Scientist: The target is an MTH1187 family thiamine-binding protein from a Candidatus Methanomethylicia archaeon.

Target sequence: MTAIVEFTVLPLGTPGTSARQYVAKALKALKDAGYSYQLTPMGTIVEAPTIEEALKAVTIAHNSLFEEGVQRVVTVIKVDDRRDKPGMRAQEKVEAALSELKKLEGEG

Starting minibinder: SEFREAIIRALIEELGYTEEQIKAEYSEENLDFAAAVLEELRRRRGGDAEPSNIELLLALKNASELAATGALPEDPEEYIRDIANHVEAYAAIQ

All structures and binding effects here are computed predictions that would need testing by experiment.

Could you tell me whether the binder mutation D75N tends to improve or spoil binding?

Colleague: It is predicted to do neither. Neither Asp nor Asn at this loop position keeps a contact with the target. Binder Arg81 gains a hydrogen bond to the backbone of target Gly16, but the starting design remains the running best.

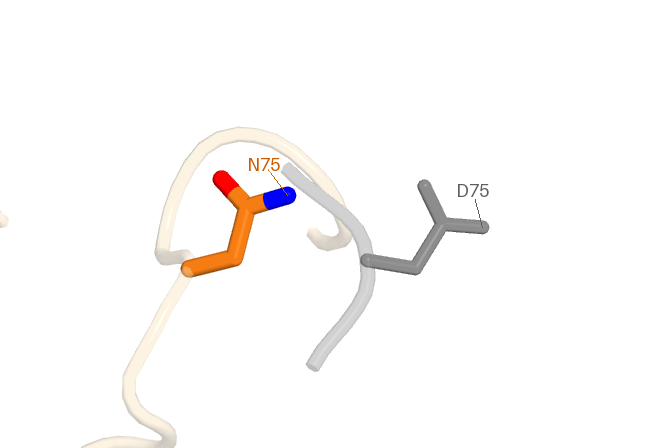
D75N, with the old binder laid onto the new pose, the old side chain gray and the new orange; target residues, blue in close-ups, are too distant to appear. These views use one predicted model apiece and draw its polar contacts as dashes; the description keeps to bonds found in a majority of the models.

Scientist: I'm curious whether E78Y holds the target more firmly than the running best does.

Colleague: No, far less firmly, by prediction. Binder Glu78, in helix 5, only grazes target Gly13. With Tyr there the binder cannot be placed reliably, and that light contact doesn't explain so large a loss.

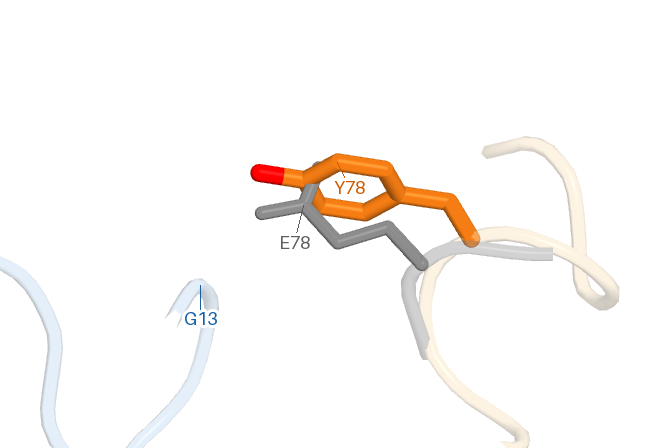
E78Y beside target Gly13.

Scientist: Is the L57E design a poorer binder?

Colleague: Yes, it is predicted to be far poorer. Binder Leu57 has no lasting target contact, and the Glu design finds no convincing binding position. A charge replacing a hydrophobic side chain may disturb the packing around helix 4.

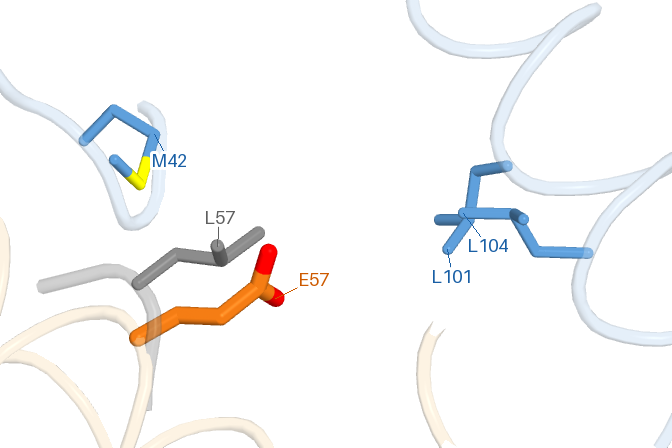
L57E with target Met42, Leu101 and Leu104.

Scientist: Is S52H with L58F and H86F an upgrade?

Colleague: No, a large predicted downgrade. Binder Ser52 has no steady partner, but Leu58 rests on target Pro41, and binder His86 on target Thr8 and Leu10. The new complex is uncertain. The larger rings might crowd these spots, though no single mutation can be blamed.

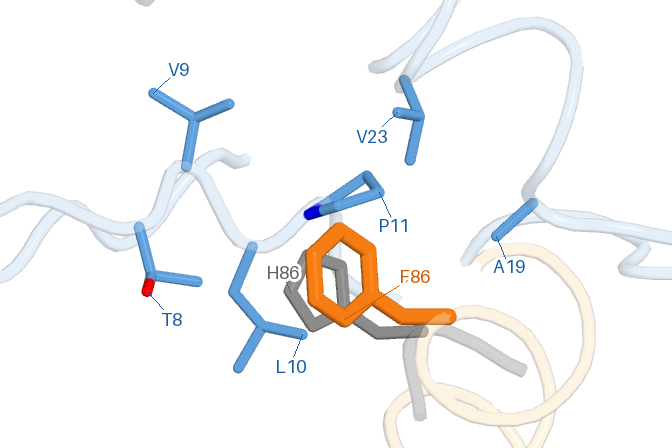
H86F, laid onto the earlier pose, near target Thr8, Val9 and Leu10.

Scientist: Is the effect of Y90L on affinity positive, negative or null?

Colleague: Negative, as computed. Binder Tyr90 lies against target Gly43 and hydrogen-bonds to Thr44, whereas Leu merely brushes target Pro41. The site probably needs the reach of the ring and its polar hydroxyl.

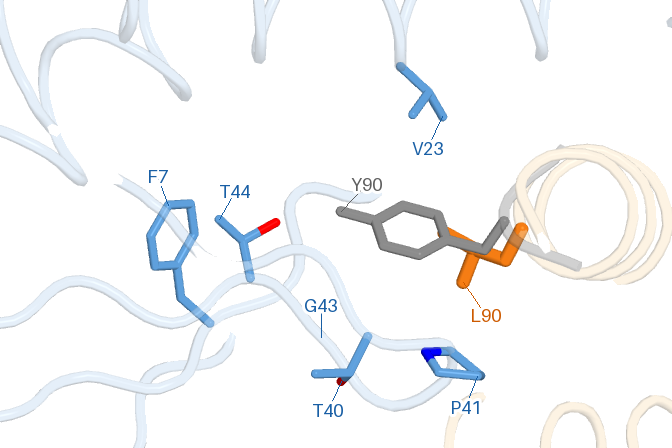
Y90L with target Pro41, Gly43 and Thr44.

Scientist: How does binding shift, if at all, with E88L?

Colleague: Predicted binding shifts downward. Neither residue holds a target contact, and binder Asn85 gains packing on target Gly16, so the contacts don't explain it. Losing a negative charge near target Arg20 might matter.

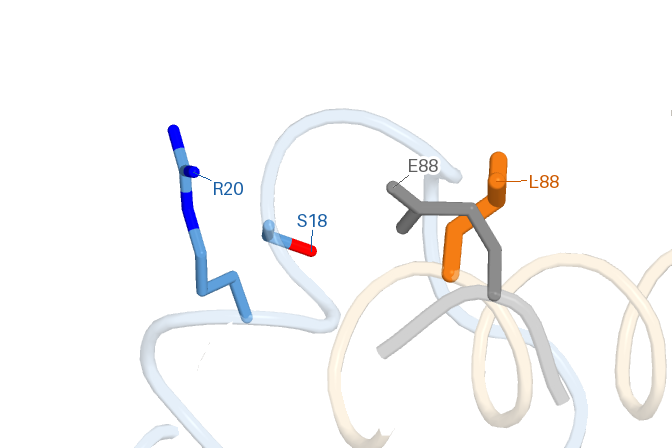
E88L near target Ser18 and Arg20.

Scientist: Do E14W, L66Y and T69F together improve or spoil binding?

Colleague: They are predicted to spoil it badly. Binder Glu14 has no stable contact, while Leu66 sits on target Leu10 and Val74, and binder Thr69 skims target Val74 and Val76. No trustworthy complex emerges afterward. Perhaps this hydrophobic patch lacks room for aromatic rings, but the mutations aren't separated.

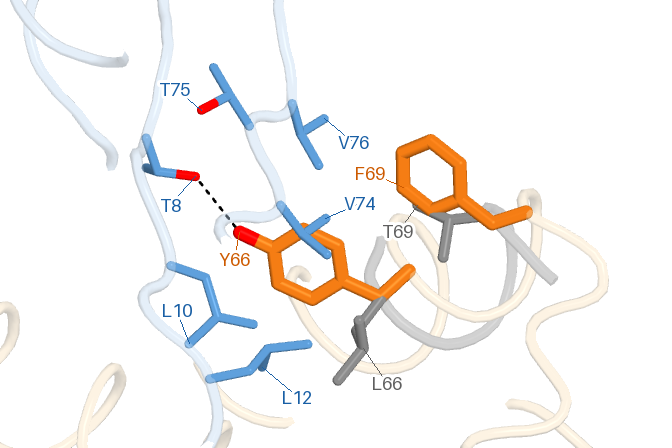
L66Y and T69F with target Leu10, Val74 and Val76.

Scientist: Does I54T with E88D leave the target more firmly bound?

Colleague: No, less firmly in the prediction. Binder position 54 grazes target Pro41 either way. Binder Asp88 forms a salt bridge with target Arg20 that Glu lacked, so the contacts leave the decline unexplained.

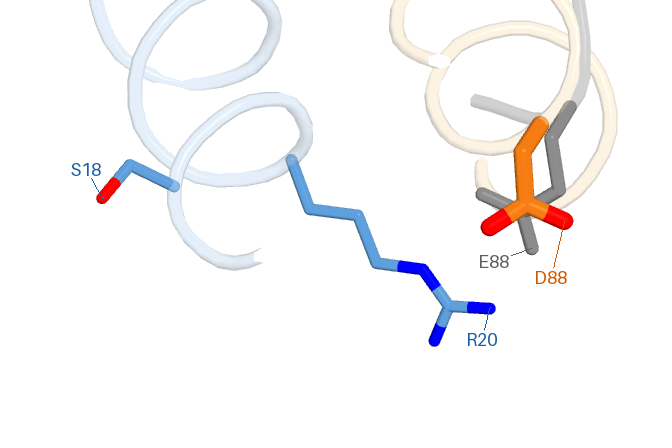
E88D near target Ser18 and Arg20.

Scientist: Does N62M with H86V make a poorer binder?

Colleague: Yes, a poorer one is expected. Binder Asn62 lightly touches target Thr8, whereas Met packs against target Leu10. At binder position 86, Val keeps target Leu10 and trades Thr8 for Pro11, while binder Tyr90 picks up Thr8. The added packing may not repay the loss of polar side chains.

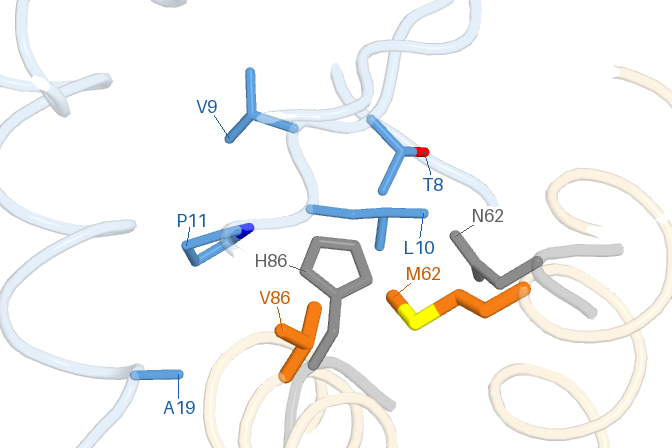
H86V and N62M with target Thr8, Leu10 and Pro11.

Scientist: Is H86N an upgrade?

Colleague: No, a modelled downgrade. Binder Asn86 keeps target Leu10 and hydrogen-bonds to the Val9 backbone, but loses Thr8. Binder Tyr90 gives up packing on target Gly43 and engages Thr8 and the Val9 backbone. The smaller Asn may leave a gap that draws the tyrosine out of place.

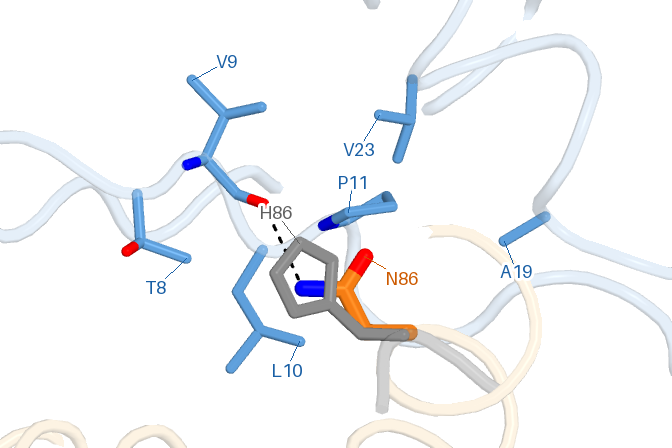
H86N with target Thr8, Val9 and Leu10.

Scientist: Is the effect of I54T with E78Q positive, negative or null?

Colleague: Positive for predicted affinity, and this becomes the running best. Binder Thr54 settles against target Pro41, which Ile only grazed, while binder Gln78 brushes target Gly13 as Glu did. Either mutation could be responsible, and I54T also appears in the losing pair with E88D.

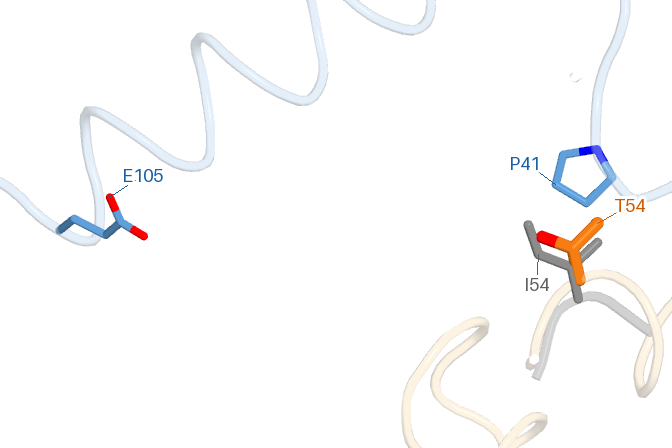
I54T with target Pro41 and Glu105.

Scientist: How does binding shift when L57I is added?

Colleague: It shifts upward in the prediction, so L57I is carried forward too. Binder Leu57 now skims target Met42, whereas Ile has no steady contact, suggesting an indirect effect. Binder Glu65 gains a salt bridge to target Lys78, the binder's Leu72 backbone hydrogen-bonds to target Arg72, and binder Gln78 to the target's Thr14 backbone. Meanwhile binder Thr54 loses its packing on target Pro41, and binder Tyr90 its bonds to the backbone of target Gly43 and Thr44.

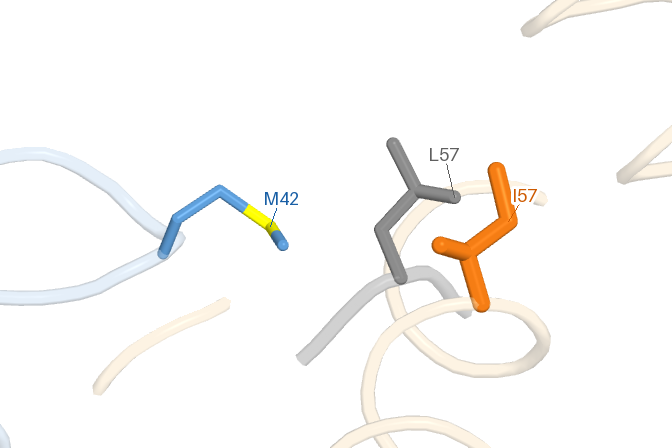
L57I beside target Met42.

Scientist: Does I93N tend to improve or spoil binding?

Colleague: It tends to spoil predicted binding. Binder Ile93 covers target Leu39, Thr40 and Pro41, whereas Asn meets target Val23. A polar amide probably suits this largely hydrophobic surface poorly. Despite new packing elsewhere, binder Arg44 also loses target Thr17, and binder Glu65 its salt bridge.

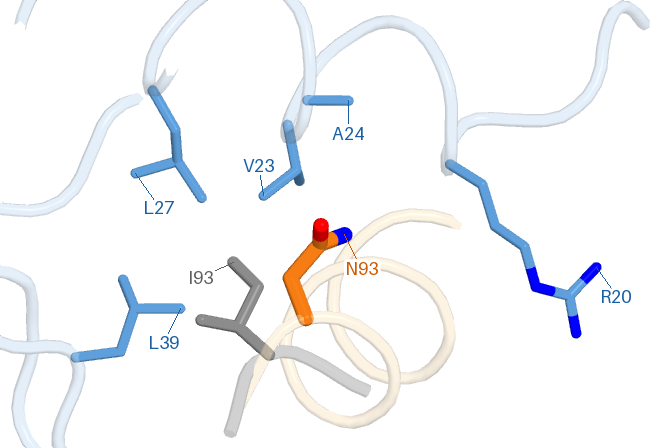
I93N, with the old binder laid onto the new pose, near target Val23, Leu27 and Leu39.

Scientist: Does L66P hold the target more firmly?

Colleague: No, far less firmly, as modelled. Binder Leu66 nestles against target Leu10 and Val74, and with Pro there is no dependable bound arrangement. Proline lacks a backbone NH, so it likely disrupts helix 4 as well as removing that packing.

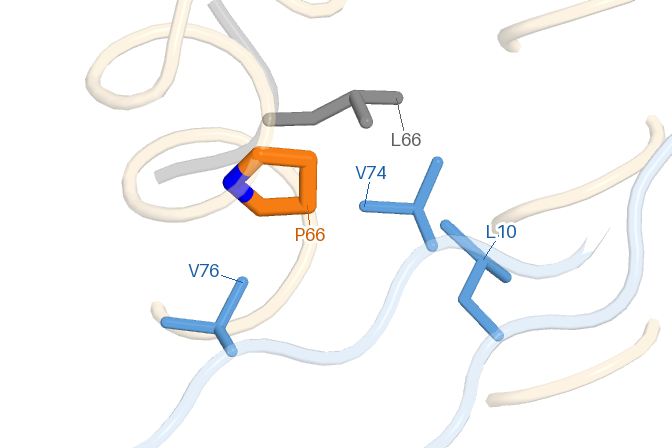
L66P with target Leu10, Val74 and Val76.

Scientist: Is the design with N62M and Q94N a poorer binder?

Colleague: Yes, far poorer by prediction. Binder position 62 only grazes target Thr8 either way. Binder Asn94 packs on target Pro41, which Gln merely brushed, but binder Ile93 loses target Thr40 and Pro41. That exchange may be costly, although Met62 could also contribute.

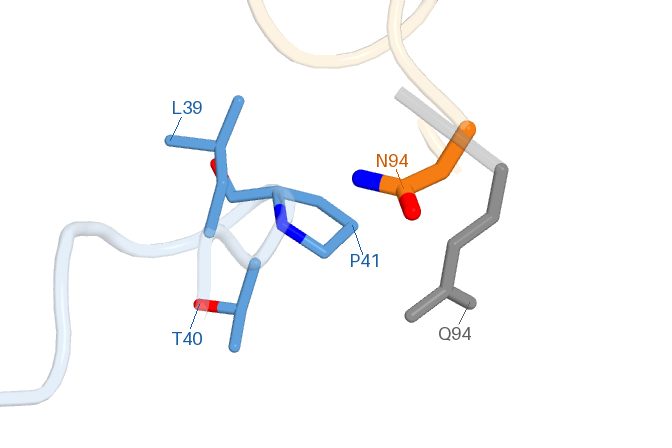
Q94N with target Leu39, Thr40 and Pro41.

Scientist: Is the combination of L58I, L72F and I93V an upgrade?

Colleague: Yes, a predicted upgrade, and the new running best. Binder Ile58 keeps target Pro41, binder position 72 loses its backbone bond to target Arg72, and binder Val93 retains target Leu39 while trading Thr40 and Pro41 for Val23. Binder Leu15 and Ile57 gain packing on target Met42 and Pro41 respectively, and binder Lys61 gains a salt bridge to target Glu6. These gains may outweigh the contacts lost by binder Glu65 and Gln78, but no one mutation earns the credit.

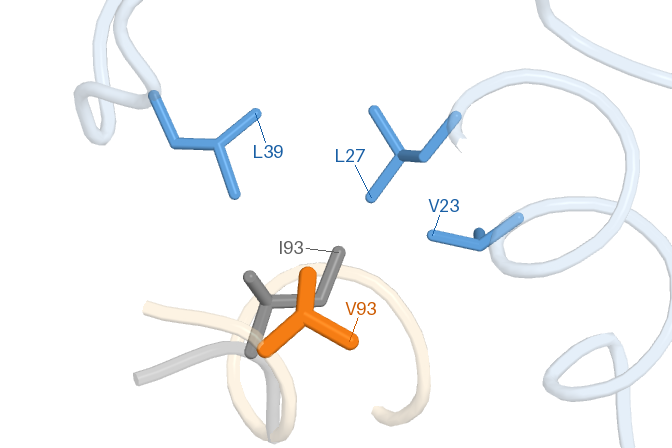
I93V, with the old binder laid onto the new pose, near target Val23, Leu27 and Leu39.

Scientist: Is the joint effect of K23R, T69V and E74R positive, negative or null?

Colleague: About null, as computed, so the running best stands. Binder positions 23 and 74 have no steady partners before or after, and Val69 skims target Val74 and Val76 as Thr did. Binder Ile83 gains packing on target Leu10, while binder His86 loses its hydrogen bond to target Val9.

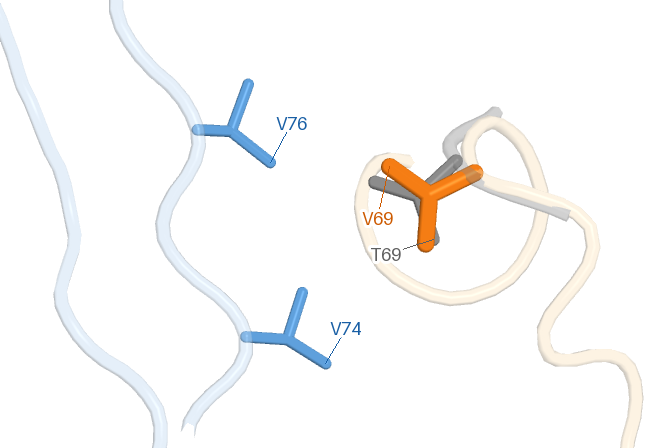
T69V with target Val74 and Val76.

Scientist: Could you tell me how binding shifts with H86V alone?

Colleague: Downward, in the prediction. Val still touches target Leu10, but its side chain cannot hydrogen-bond to the Val9 backbone as His does. Binder Tyr90 leaves target Thr40 and gains Thr8 and Val23, and binder Glu65 loses its bond to target Thr8. Since Asn also fares worse, histidine's shape probably matters along with its polarity.

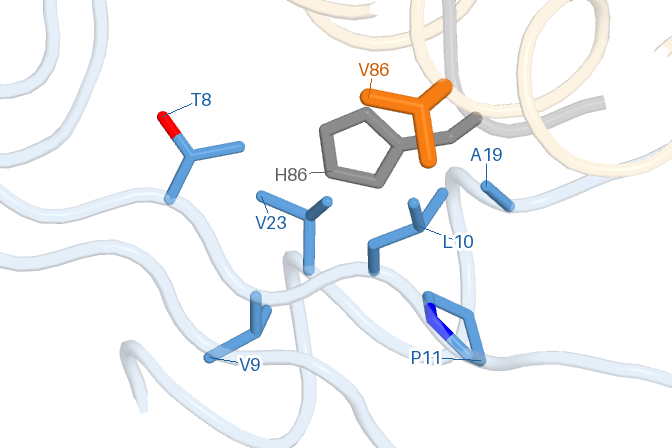
H86V with target Thr8, Val9 and Leu10.

Scientist: Does combining T69V, E74R and H86V improve or spoil binding?

Colleague: It is expected to spoil it. Binder Val69 grazes only target Val74, binder position 74 stays unengaged, and Val86 again lacks the bond to target Val9. Binder Lys61 trades target Glu6 for Thr8, and binder Leu15 and Ile57 lose their packing, though Gln78 and Ile83 gain some. H86V is the likeliest cause, since it hurts alone.

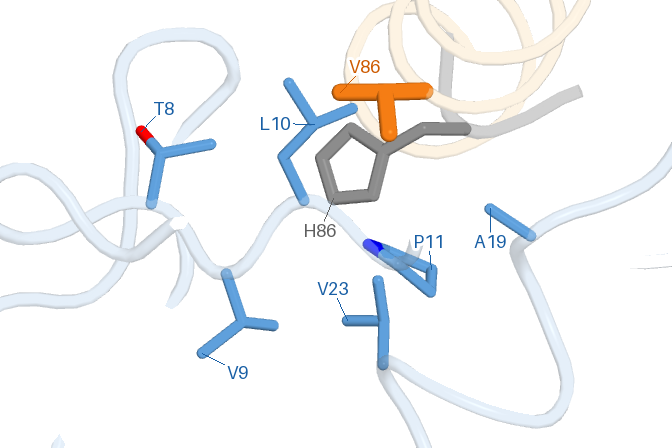
H86V with target Val9, Leu10 and Pro11.

Scientist: Which design is best overall?

Colleague: The one carrying I54T, L57I, L58I, L72F, E78Q and I93V. It is predicted to bind far better than the start, with a confidently modelled interface.

Final sequence: SEFREAIIRALIEELGYTEEQIKAEYSEENLDFAAAVLEELRRRRGGDAEPSNTELIIALKNASELAATGAFPEDPEQYIRDIANHVEAYAAVQ

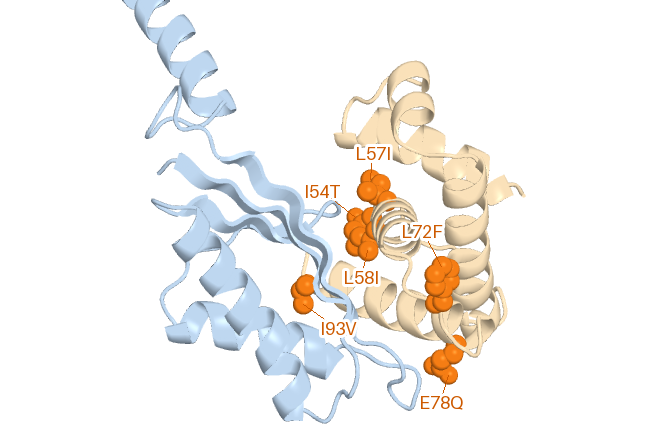
The final complex, with the target pale blue, the binder pale orange and side chains that differ from the start as orange spheres.

Scientist: What does this target want from a binder?

Colleague: The predictions favor an interface carried by binder helices 4 and 5, with modest aliphatic side chains on the hydrophobic patches. Binder Ile57 and Ile58 meet target Pro41, binder Leu66 meets target Leu10 and Val74, and binder Val93 meets target Val23 and Leu39.

They also favor rings that both pack and hydrogen-bond: binder His86 at target Val9 and Leu10, and binder Tyr90 along the target's Thr40 to Thr44 stretch. Complementary charges accompany these, with binder Lys61 at target Glu6 and binder Glu88 at target Arg20.

In the binder, the predictions argue against Glu at 57, Pro at 66, Tyr at 78, Leu at 88 or 90, Asn at 93, replacing His86, and adding several aromatic residues at once. A new contact alone is a weak guide, because designs can gain one and still be predicted to bind worse.